The target is a bacterial carrier domain-containing protein.

Target sequence: MKSSRGETHHGQRRSRLPTGKKHLVTLEEVRCRLRSLLHEIAGIEPDEITEDAAFDTTLVIQSVQLVELQVALEEEFETELDPVYMVELNRFGDIAEYIYRRARGEEVP

Starting nanobody, numbered sequentially: QVQLVESGGGLVQAGGSLRLSCAASGFDVSDYTTYWYRQAPGKEREWVAAIYPEGDYTEYADSVKGRFTISRDNAKNTVYLQMNSLKPEDTAVYYCYVWVYRDYWGQGTQVTVSA

This is the structural model for those sequences.
């Protein structure tokens, strides 16, 4: 079902943009989008979400919330993310960098 | 049906100011993060600013910090971008954007800053 870059040629946001192409993301944008999702899904105030904030201890992300976050991020950035790897990274900044690299098509977990 | 309609763009001299509006319908602006993006000809679309649900938390791209202010009027269901000390580099089409279970973009409003 899911695979690397070859799973579909059809990107599905054509009606919203003149070219139908995905825009290039930046790391600062990814951080903002991730903070927004953490706020929406888990009720965490954005100013608590520093680069060093740990998902397990500082932000106290529950397993159900992590799944919700993964699904939302995969939709927003049109990529697949490994939740086990996200747990391993744990720190907000490292997770944001991971999402950024995946959104750009890099071959990371 | 979620809709976003931008307005307030125009031609302004460098150093001047403009205020953009993003009128929203189909959702309450107080419940979702609203973003401003911009795209100059031949350049990447870039994120500019965000205003978070509840409270007045805001976040800005480095290129606009201290010059742009995002704000919200819940009674009018409208998000604003006050742009001060404008530079020619700010010339772009400005879009508002929200994620409400999927992407929603406005049509964009043109801002042109002349030297």
């Amino acid at each position: 079902m899911k695979s690397s870059r070859g799973e579909t040629h059809h990107g599905q946001r054509r009606s919203r943009l003149p070219t139908g192409k995905k825009h290039l993301v930046t790391l600062e944008e990814v951080r903002c989008r991730l903070r927004s999702l953490l706020h929406e899904i888990a009720g965490i105030e954005p100013d608590e979400i520093t680069e060093d904030a740990a998902f397990d201890t500082t932000l106290v992300i529950q397993s159900v919330q992590l799944v919700e976050l993964q699904v939302a991020l995969e939709e927003e950035f049109e990529t697949e993310l490994d939740p086990v790897y996200m747990v391993e990274l744990n720190r907000f900044g490292d997770i944001a960098e991971y999402i950024y690299r995946r959104a750009r098509g890099e071959e990371v977990p | 049906q979620v809709q976003l309609v931008e307005s307030g763009g125009g031609l302004v001299q460098a150093g001047g100011s403009l205020r953009l509006s993003c009128a929203a319908s189909g959702f309450d602006v107080s419940d979702y993060t609203t973003y401003w993006y911009r795209q100059a000809p031949g350049k990447e679309r870039e994120w500019v600013a965000a205003i978070y649900p509840e409270g007045d938390y805001t976040e800005y791209a480095d290129s606009v910090k201290g010059r742009f202010t995002i704000s919200r009027d819940n009674a009018k269901n409208t998000v604003y971008l006050q742009m001060n000390s404008l530079k020619p580099e700010d010339t772009a089409v400005y879009y508002c954007y929200v994620w409400v279970y999927r992407d929603y973009w406005g049509q964009g409003t043109q801002v042109t800053v002349s030297a």

All structures and binding outcomes described here come from computation, and none has been measured.

## Variant 1

In the binder, Tyr57 to His, Glu59 to Ile and Tyr97 to Val have a strongly negative predicted effect relative to the start. No reliable complex emerges. Originally, Tyr57 rests against target Pro46 and Asp47, Glu59 forms a salt bridge with target Arg35, and Tyr97 hydrogen-bonds to target Arg33. Isoleucine and valine cannot supply those polar links, which may explain the decline.

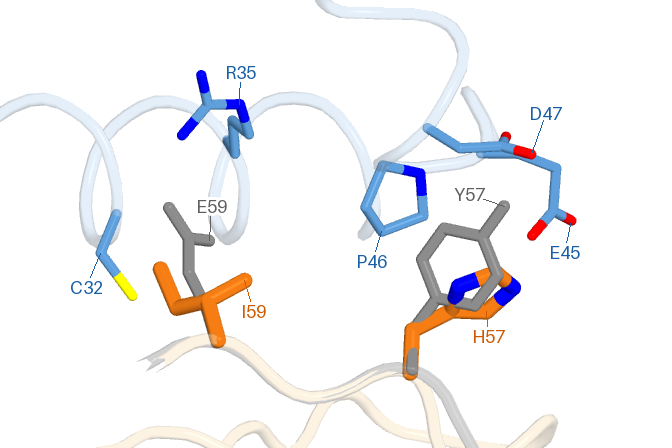
Tyr57 to His and Glu59 to Ile on the earlier pose, with old side chains gray, new ones orange, and target residues including Arg35, Pro46 and Asp47 blue. Here and below, any dashes link polar atoms that lie close in one sampled model; some don't hold up in repeat predictions, and the text doesn't count them.

## Variant 2

For Tyr52 to His alone, the predicted effect is positive. The smaller CDR2 ring keeps contact with target Ser36 and Pro46 and trades Arg35 for Cys32. The binder also shifts, bringing its Glu44 against target His23 and its Asp62 against target Glu28, so the benefit may lie partly in overall seating. This becomes the running best.

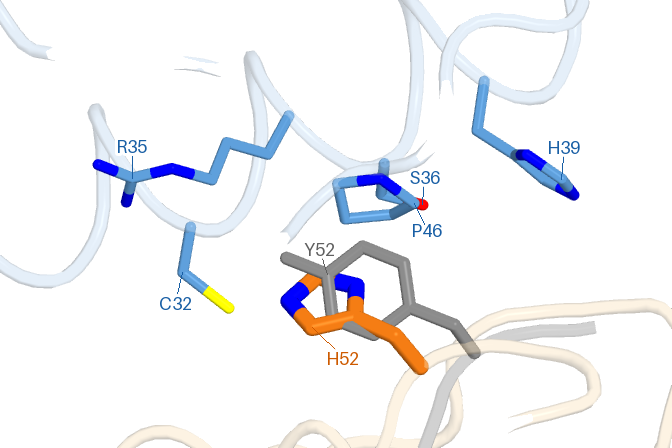
Tyr52 to His beside target Cys32, Arg35, Ser36 and Pro46.

## Variant 3

Tyr35 to Asp, His52 to Tyr and Tyr97 to Val produce a large negative predicted effect, leaving the binding mode uncertain. Binder Tyr35 and Tyr97 both lie against target Arg33 in the running best. Since the start tolerates Tyr52, removing those two rings probably does most of the harm.

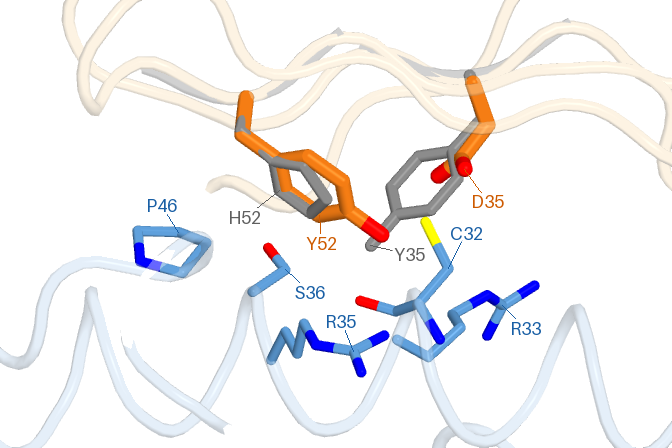
His52 to Tyr and Tyr35 to Asp on the earlier pose, near target Cys32, Arg33 and Ser36.

## Variant 4

With Glu54 to Asp, Tyr57 to Trp and Trp99 to Leu, the predicted effect is negative. Asp54 gains a hydrogen bond to target His39 but remains near the like-charged target Glu45. Trp57 keeps the tyrosine's partners, and position 99 stays marginal. The shifted binder gains contact with target Leu17 but loses that between its His52 and target Cys32, one possible cost.

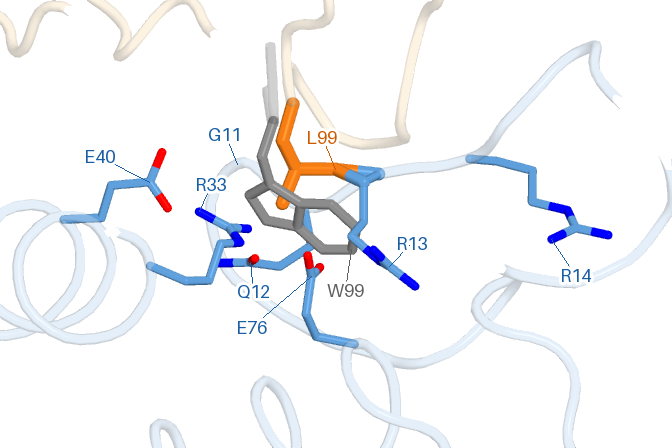
Trp99 to Leu near target Arg14, Glu40 and Glu76.

## Variant 5

On its own, Trp99 to Phe is predicted to be neutral. The tryptophan only grazes target Glu40 and Glu76, and the phenylalanine only grazes target Arg33 and Glu40, suggesting that the larger ring adds little here. The running best keeps Trp99.

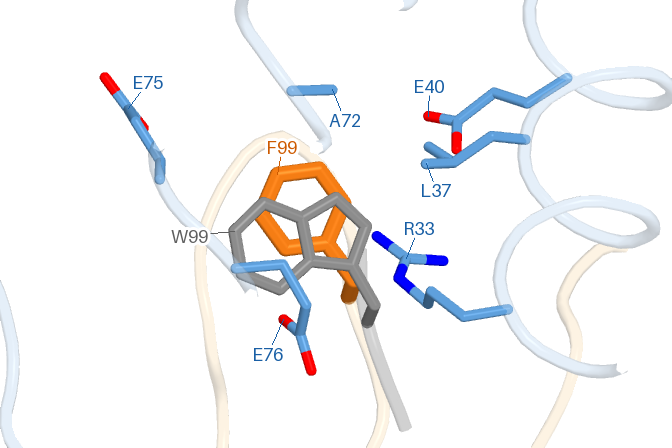
Trp99 to Phe amid target Arg33, Glu40 and Glu76.

## Variant 6

Pairing Tyr32 to Asn with Tyr35 to Asn gives a strongly negative predicted effect and no dependable placement. Binder Tyr32 merely brushes target Glu40, whereas Tyr35 covers target Cys32 and Arg33 and hydrogen-bonds to Ser36. Shortening residue 35 therefore seems the costlier replacement.

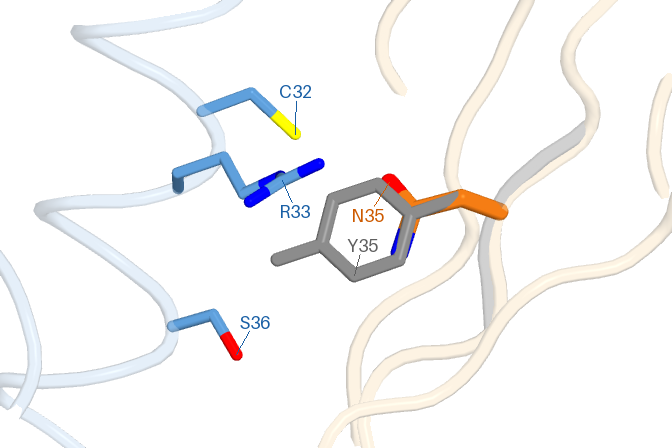
Tyr35 to Asn on the earlier pose, facing target Cys32, Arg33 and Ser36.

## Variant 7

The predicted effect of His52 to Ser with Trp99 to Leu is sharply negative. The complex is unresolved, but serine is probably too small to span target Cys32, Ser36 and Pro46 as histidine does. Leu99, also present in variant 4, may share the blame.

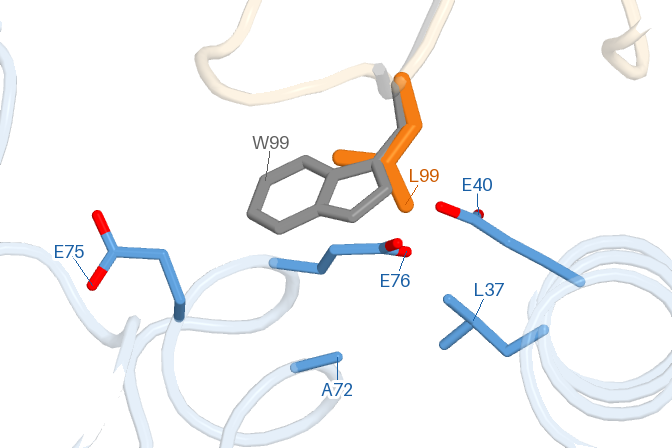
Trp99 to Leu on the earlier pose, near target Glu40 and Glu76.

## Variant 8

Tyr35 to Asp, Tyr57 to Ser and Glu59 to Pro have a heavily negative predicted effect, and the binder finds no clear position. It gives up rings that meet target Cys32, Arg33 and Pro46, along with the salt bridge to target Arg35. Proline may also distort the binder's strand.

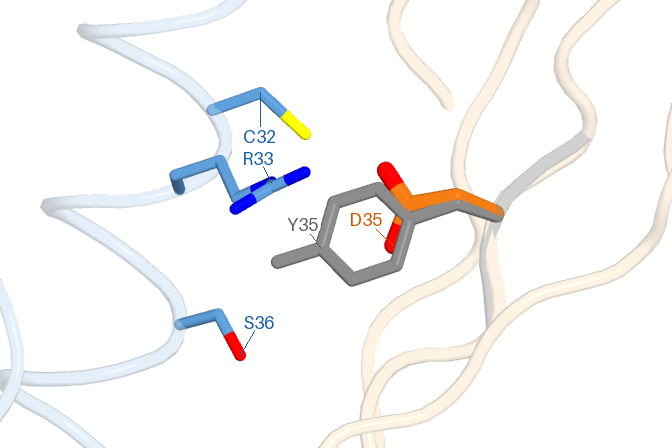
Tyr35 to Asp on the earlier pose, beside target Cys32, Arg33 and Ser36.

## Variant 9

His52 to Phe, Trp99 to Phe and Asp103 to Glu together have a positive predicted effect. Phe52 retains target Cys32, Ser36 and Pro46 and adds Arg35 and His39. Phe99 settles against target Glu76, while residue 103, previously without a steady partner, just reaches target Lys21. Binder Glu54 also loses its unfavorable proximity to target Glu45.

Because Phe99 alone is neutral, broader packing by the nonpolar ring at 52 is a plausible cause, though it is not isolated. All three replacements enter the running best.

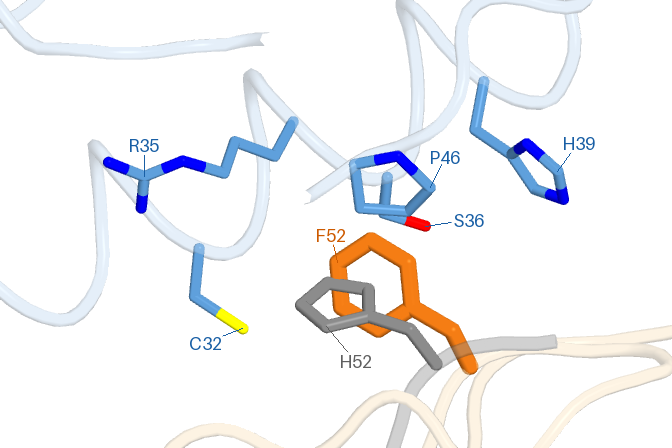
His52 to Phe among target Cys32, Arg35, Ser36, His39 and Pro46.

## Variant 10

For Phe52 to Arg, Glu59 to Thr and Phe99 to Gly, the predicted effect is strongly negative, with no trustworthy complex. Arg52 would put positive charge beside target Arg35 just as that residue loses its acidic partner at binder position 59. Glycine also leaves no side chain to meet target Glu76.

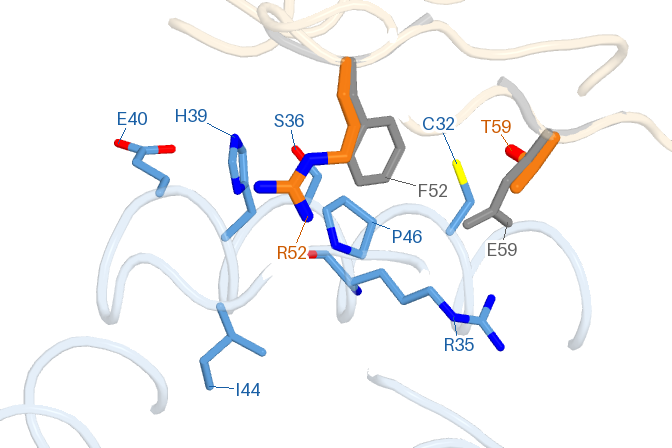
Phe52 to Arg and Glu59 to Thr on the earlier pose, around target Cys32, Arg35 and His39.

## Variant 11

Combining Tyr35 to Phe, Tyr57 to Glu and Glu59 to Leu has a large negative predicted effect. No placement is convincing, and charge offers a possible reason: Leu59 cannot pair with target Arg35, and Glu57 puts an acid where a ring lay against target Asp47.

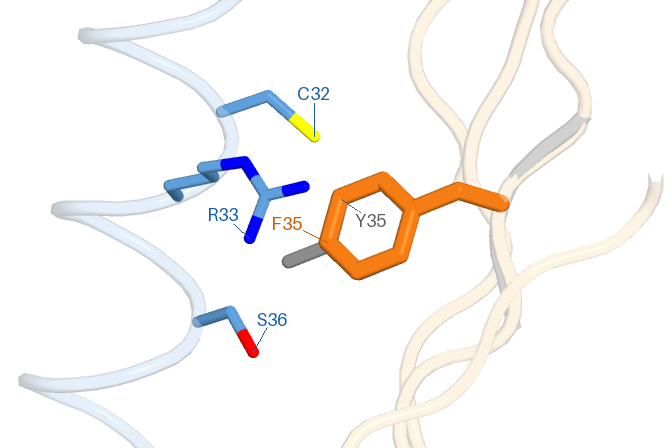
Tyr35 to Phe on the earlier pose, next to target Cys32, Arg33 and Ser36.

## Variant 12

Tyr35 to Gln and Ala50 to Pro yield a sharply negative predicted effect and an ill-defined complex. Glutamine lacks the flat face that Tyr35 presents to target Cys32 and Arg33. Ala50 scarcely meets target Cys32, so any harm from proline may come through the binder's backbone.

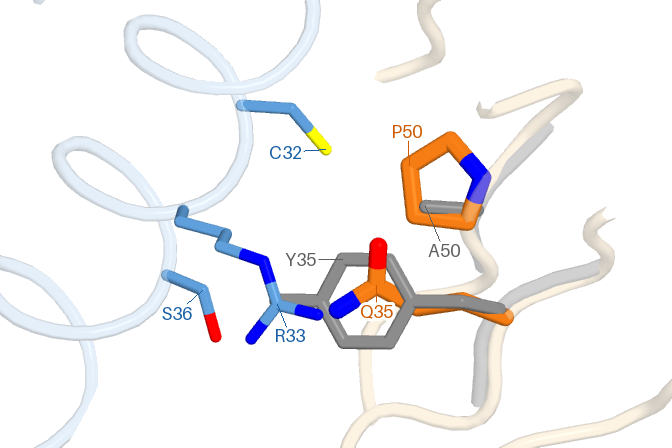
Tyr35 to Gln and Ala50 to Pro on the earlier pose, by target Cys32 and Arg33.

## Variant 13

With Tyr35 to Phe, Phe52 to Asp and Pro53 to Val, the predicted effect is strongly negative, and the binder cannot be placed reliably. A short, charged aspartate seems a poor substitute for the ring between target Cys32 and Pro46. Replacing Pro53 may also disturb its contact with target His39.

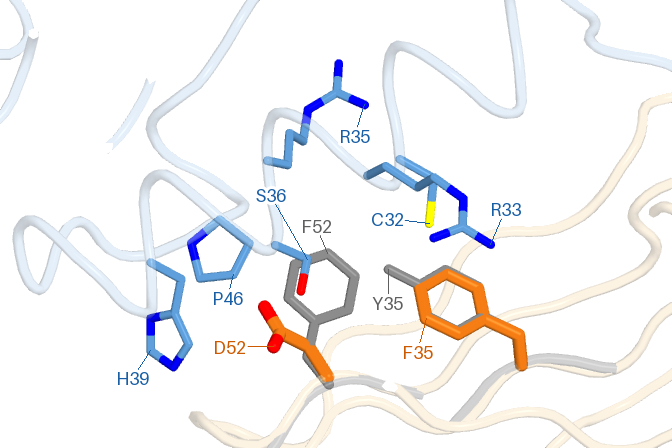
Phe52 to Asp and Tyr35 to Phe on the earlier pose, near target Cys32, Arg33 and Pro46.

## Variant 14

Phe52 to Val, Glu54 to Asp and Glu103 to Asp have a heavily negative predicted effect, without a clear binding mode. Both binder glutamates are peripheral, which points toward position 52. Valine is hydrophobic but probably lacks the reach to cover the target from Cys32 across to Pro46.

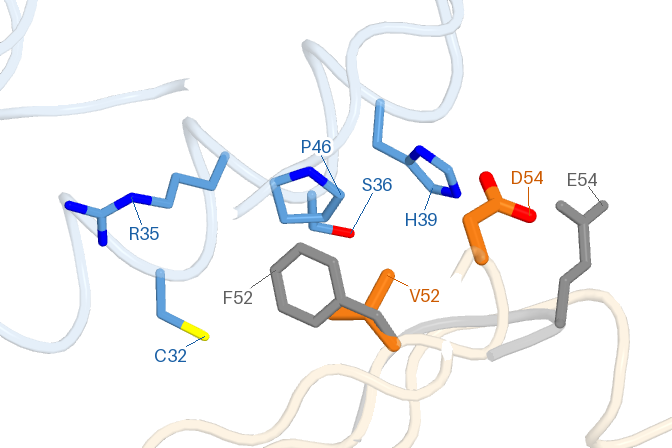
Phe52 to Val and Glu54 to Asp on the earlier pose, beside target Cys32, His39 and Pro46.

## Variant 15

The predicted effect of Thr33 to Val, Phe52 to Asp and Glu54 to Asp is strongly negative. No dependable structure results. Valine matches threonine's shape but lacks the hydroxyl to hydrogen-bond with target Ser36, possibly compounding the loss of the Phe52 ring from that same serine.

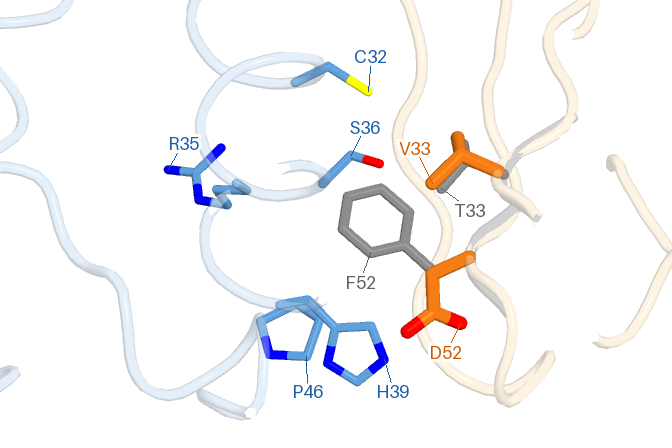
Phe52 to Asp and Thr33 to Val on the earlier pose, around target Ser36 and Pro46.

## Variant 16

Tyr97 to Gln with Arg102 to Gly has a positive predicted effect. Glutamine gives up the ring's packing against target Arg33 but keeps a hydrogen bond, a role suited to its amide. Residue 102 has no lasting contact before or after, and a shift brings binder Arg45 against target Leu17. Glycine may help CDR3 settle, but the contacts do not show which replacement matters. Both join the running best.

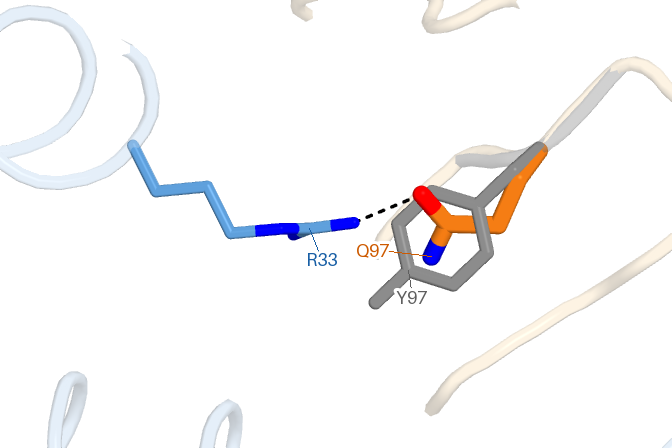
Tyr97 to Gln beside target Arg33, with the old binder laid onto the new pose.

## Variant 17

Phe52 to Asp, Phe99 to Leu and Glu103 to Arg bring a large negative predicted effect and an uncertain placement. Losing the central ring at 52 is again a likely cause. The binder also loses its ring against target Glu76 and reverses a charge near target Arg14, which could add repulsion.

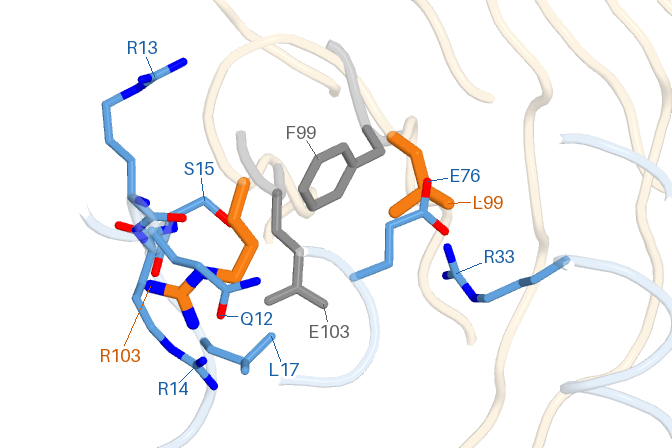
Phe99 to Leu and Glu103 to Arg on the earlier pose, near target Arg14, Ser15 and Glu76.

## Variant 18

For Thr33 to Ala, Tyr35 to Gln and Tyr104 to Trp, the predicted effect is sharply negative. Ala33 loses the hydrogen bond to target Ser36, and Gln35 only skims target Arg33, which also loses its hydrogen bonds to binder Tyr37 and Gln97. Trp104 makes new contacts with target Gln12 and Arg13, but this peripheral gain apparently cannot offset the central losses.

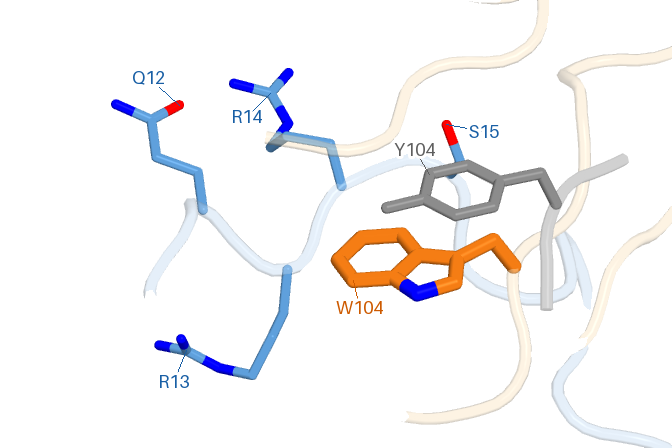
Tyr104 to Trp alongside target Gln12 and Arg13.

## Variant 19

Tyr35 to Leu, Phe52 to Asp and Glu59 to Leu have a strongly negative predicted effect, leaving no credible complex. All three original side chains touch target Cys32, and Glu59 pairs with target Arg35. The leucines are nonpolar but probably reproduce neither the ring's fit nor the acid's role.

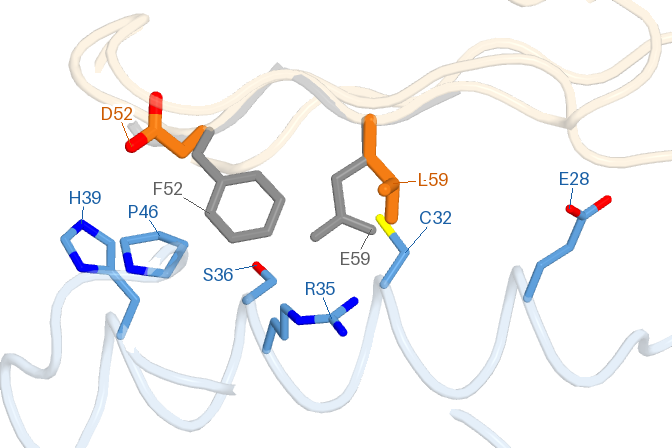
Glu59 to Leu and Phe52 to Asp on the earlier pose, facing target Cys32, Arg35 and Pro46.

## What the predictions favor

The overall best is variant 16, whose predicted binding is far better than the start's. It carries Tyr52 to Phe, Tyr97 to Gln, Trp99 to Phe, Arg102 to Gly and Asp103 to Glu.

Final sequence: QVQLVESGGGLVQAGGSLRLSCAASGFDVSDYTTYWYRQAPGKEREWVAAIFPEGDYTEYADSVKGRFTISRDNAKNTVYLQMNSLKPEDTAVYYCQVFVYGEYWGQGTQVTVSA

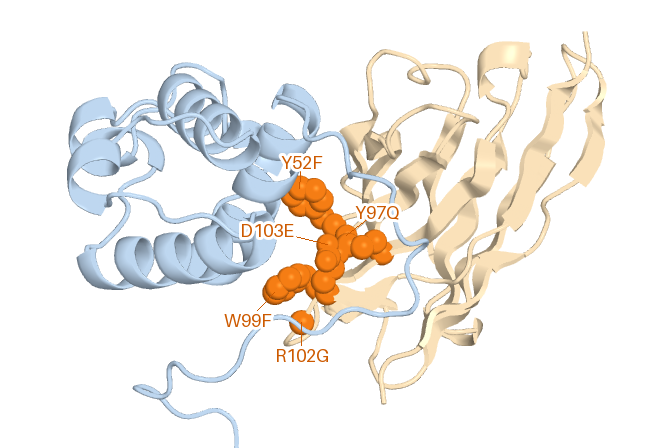
The final complex, with the target pale blue, the binder pale orange and side chains that differ from the start as orange spheres.

The predictions favor rings laid against the target helix bearing Cys32, Arg33, Arg35 and Ser36. On the binder, that means tyrosine at 35 and an aromatic residue at 52, where histidine beats tyrosine and phenylalanine appears in the best design. Alongside them, binder Pro53 meets target His39, Tyr57 covers target Pro46 and Asp47, and Phe99 suffices beside target Glu76.

They also favor polar partners for that helix: binder Thr33 for target Ser36, Glu59 for target Arg35, and Tyr37 and Gln97 for target Arg33. The framework extends the interface, with Trp47 against the helix and Arg45 along the target loop around His23, though neither is varied.

The modelled results argue against small, aliphatic or charged residues at binder position 52, replacing Tyr35, removing the acid at 59, and trading central hydrogen bonds for peripheral contacts. These warnings all come from combined replacements, so the cost of each one alone remains an inference.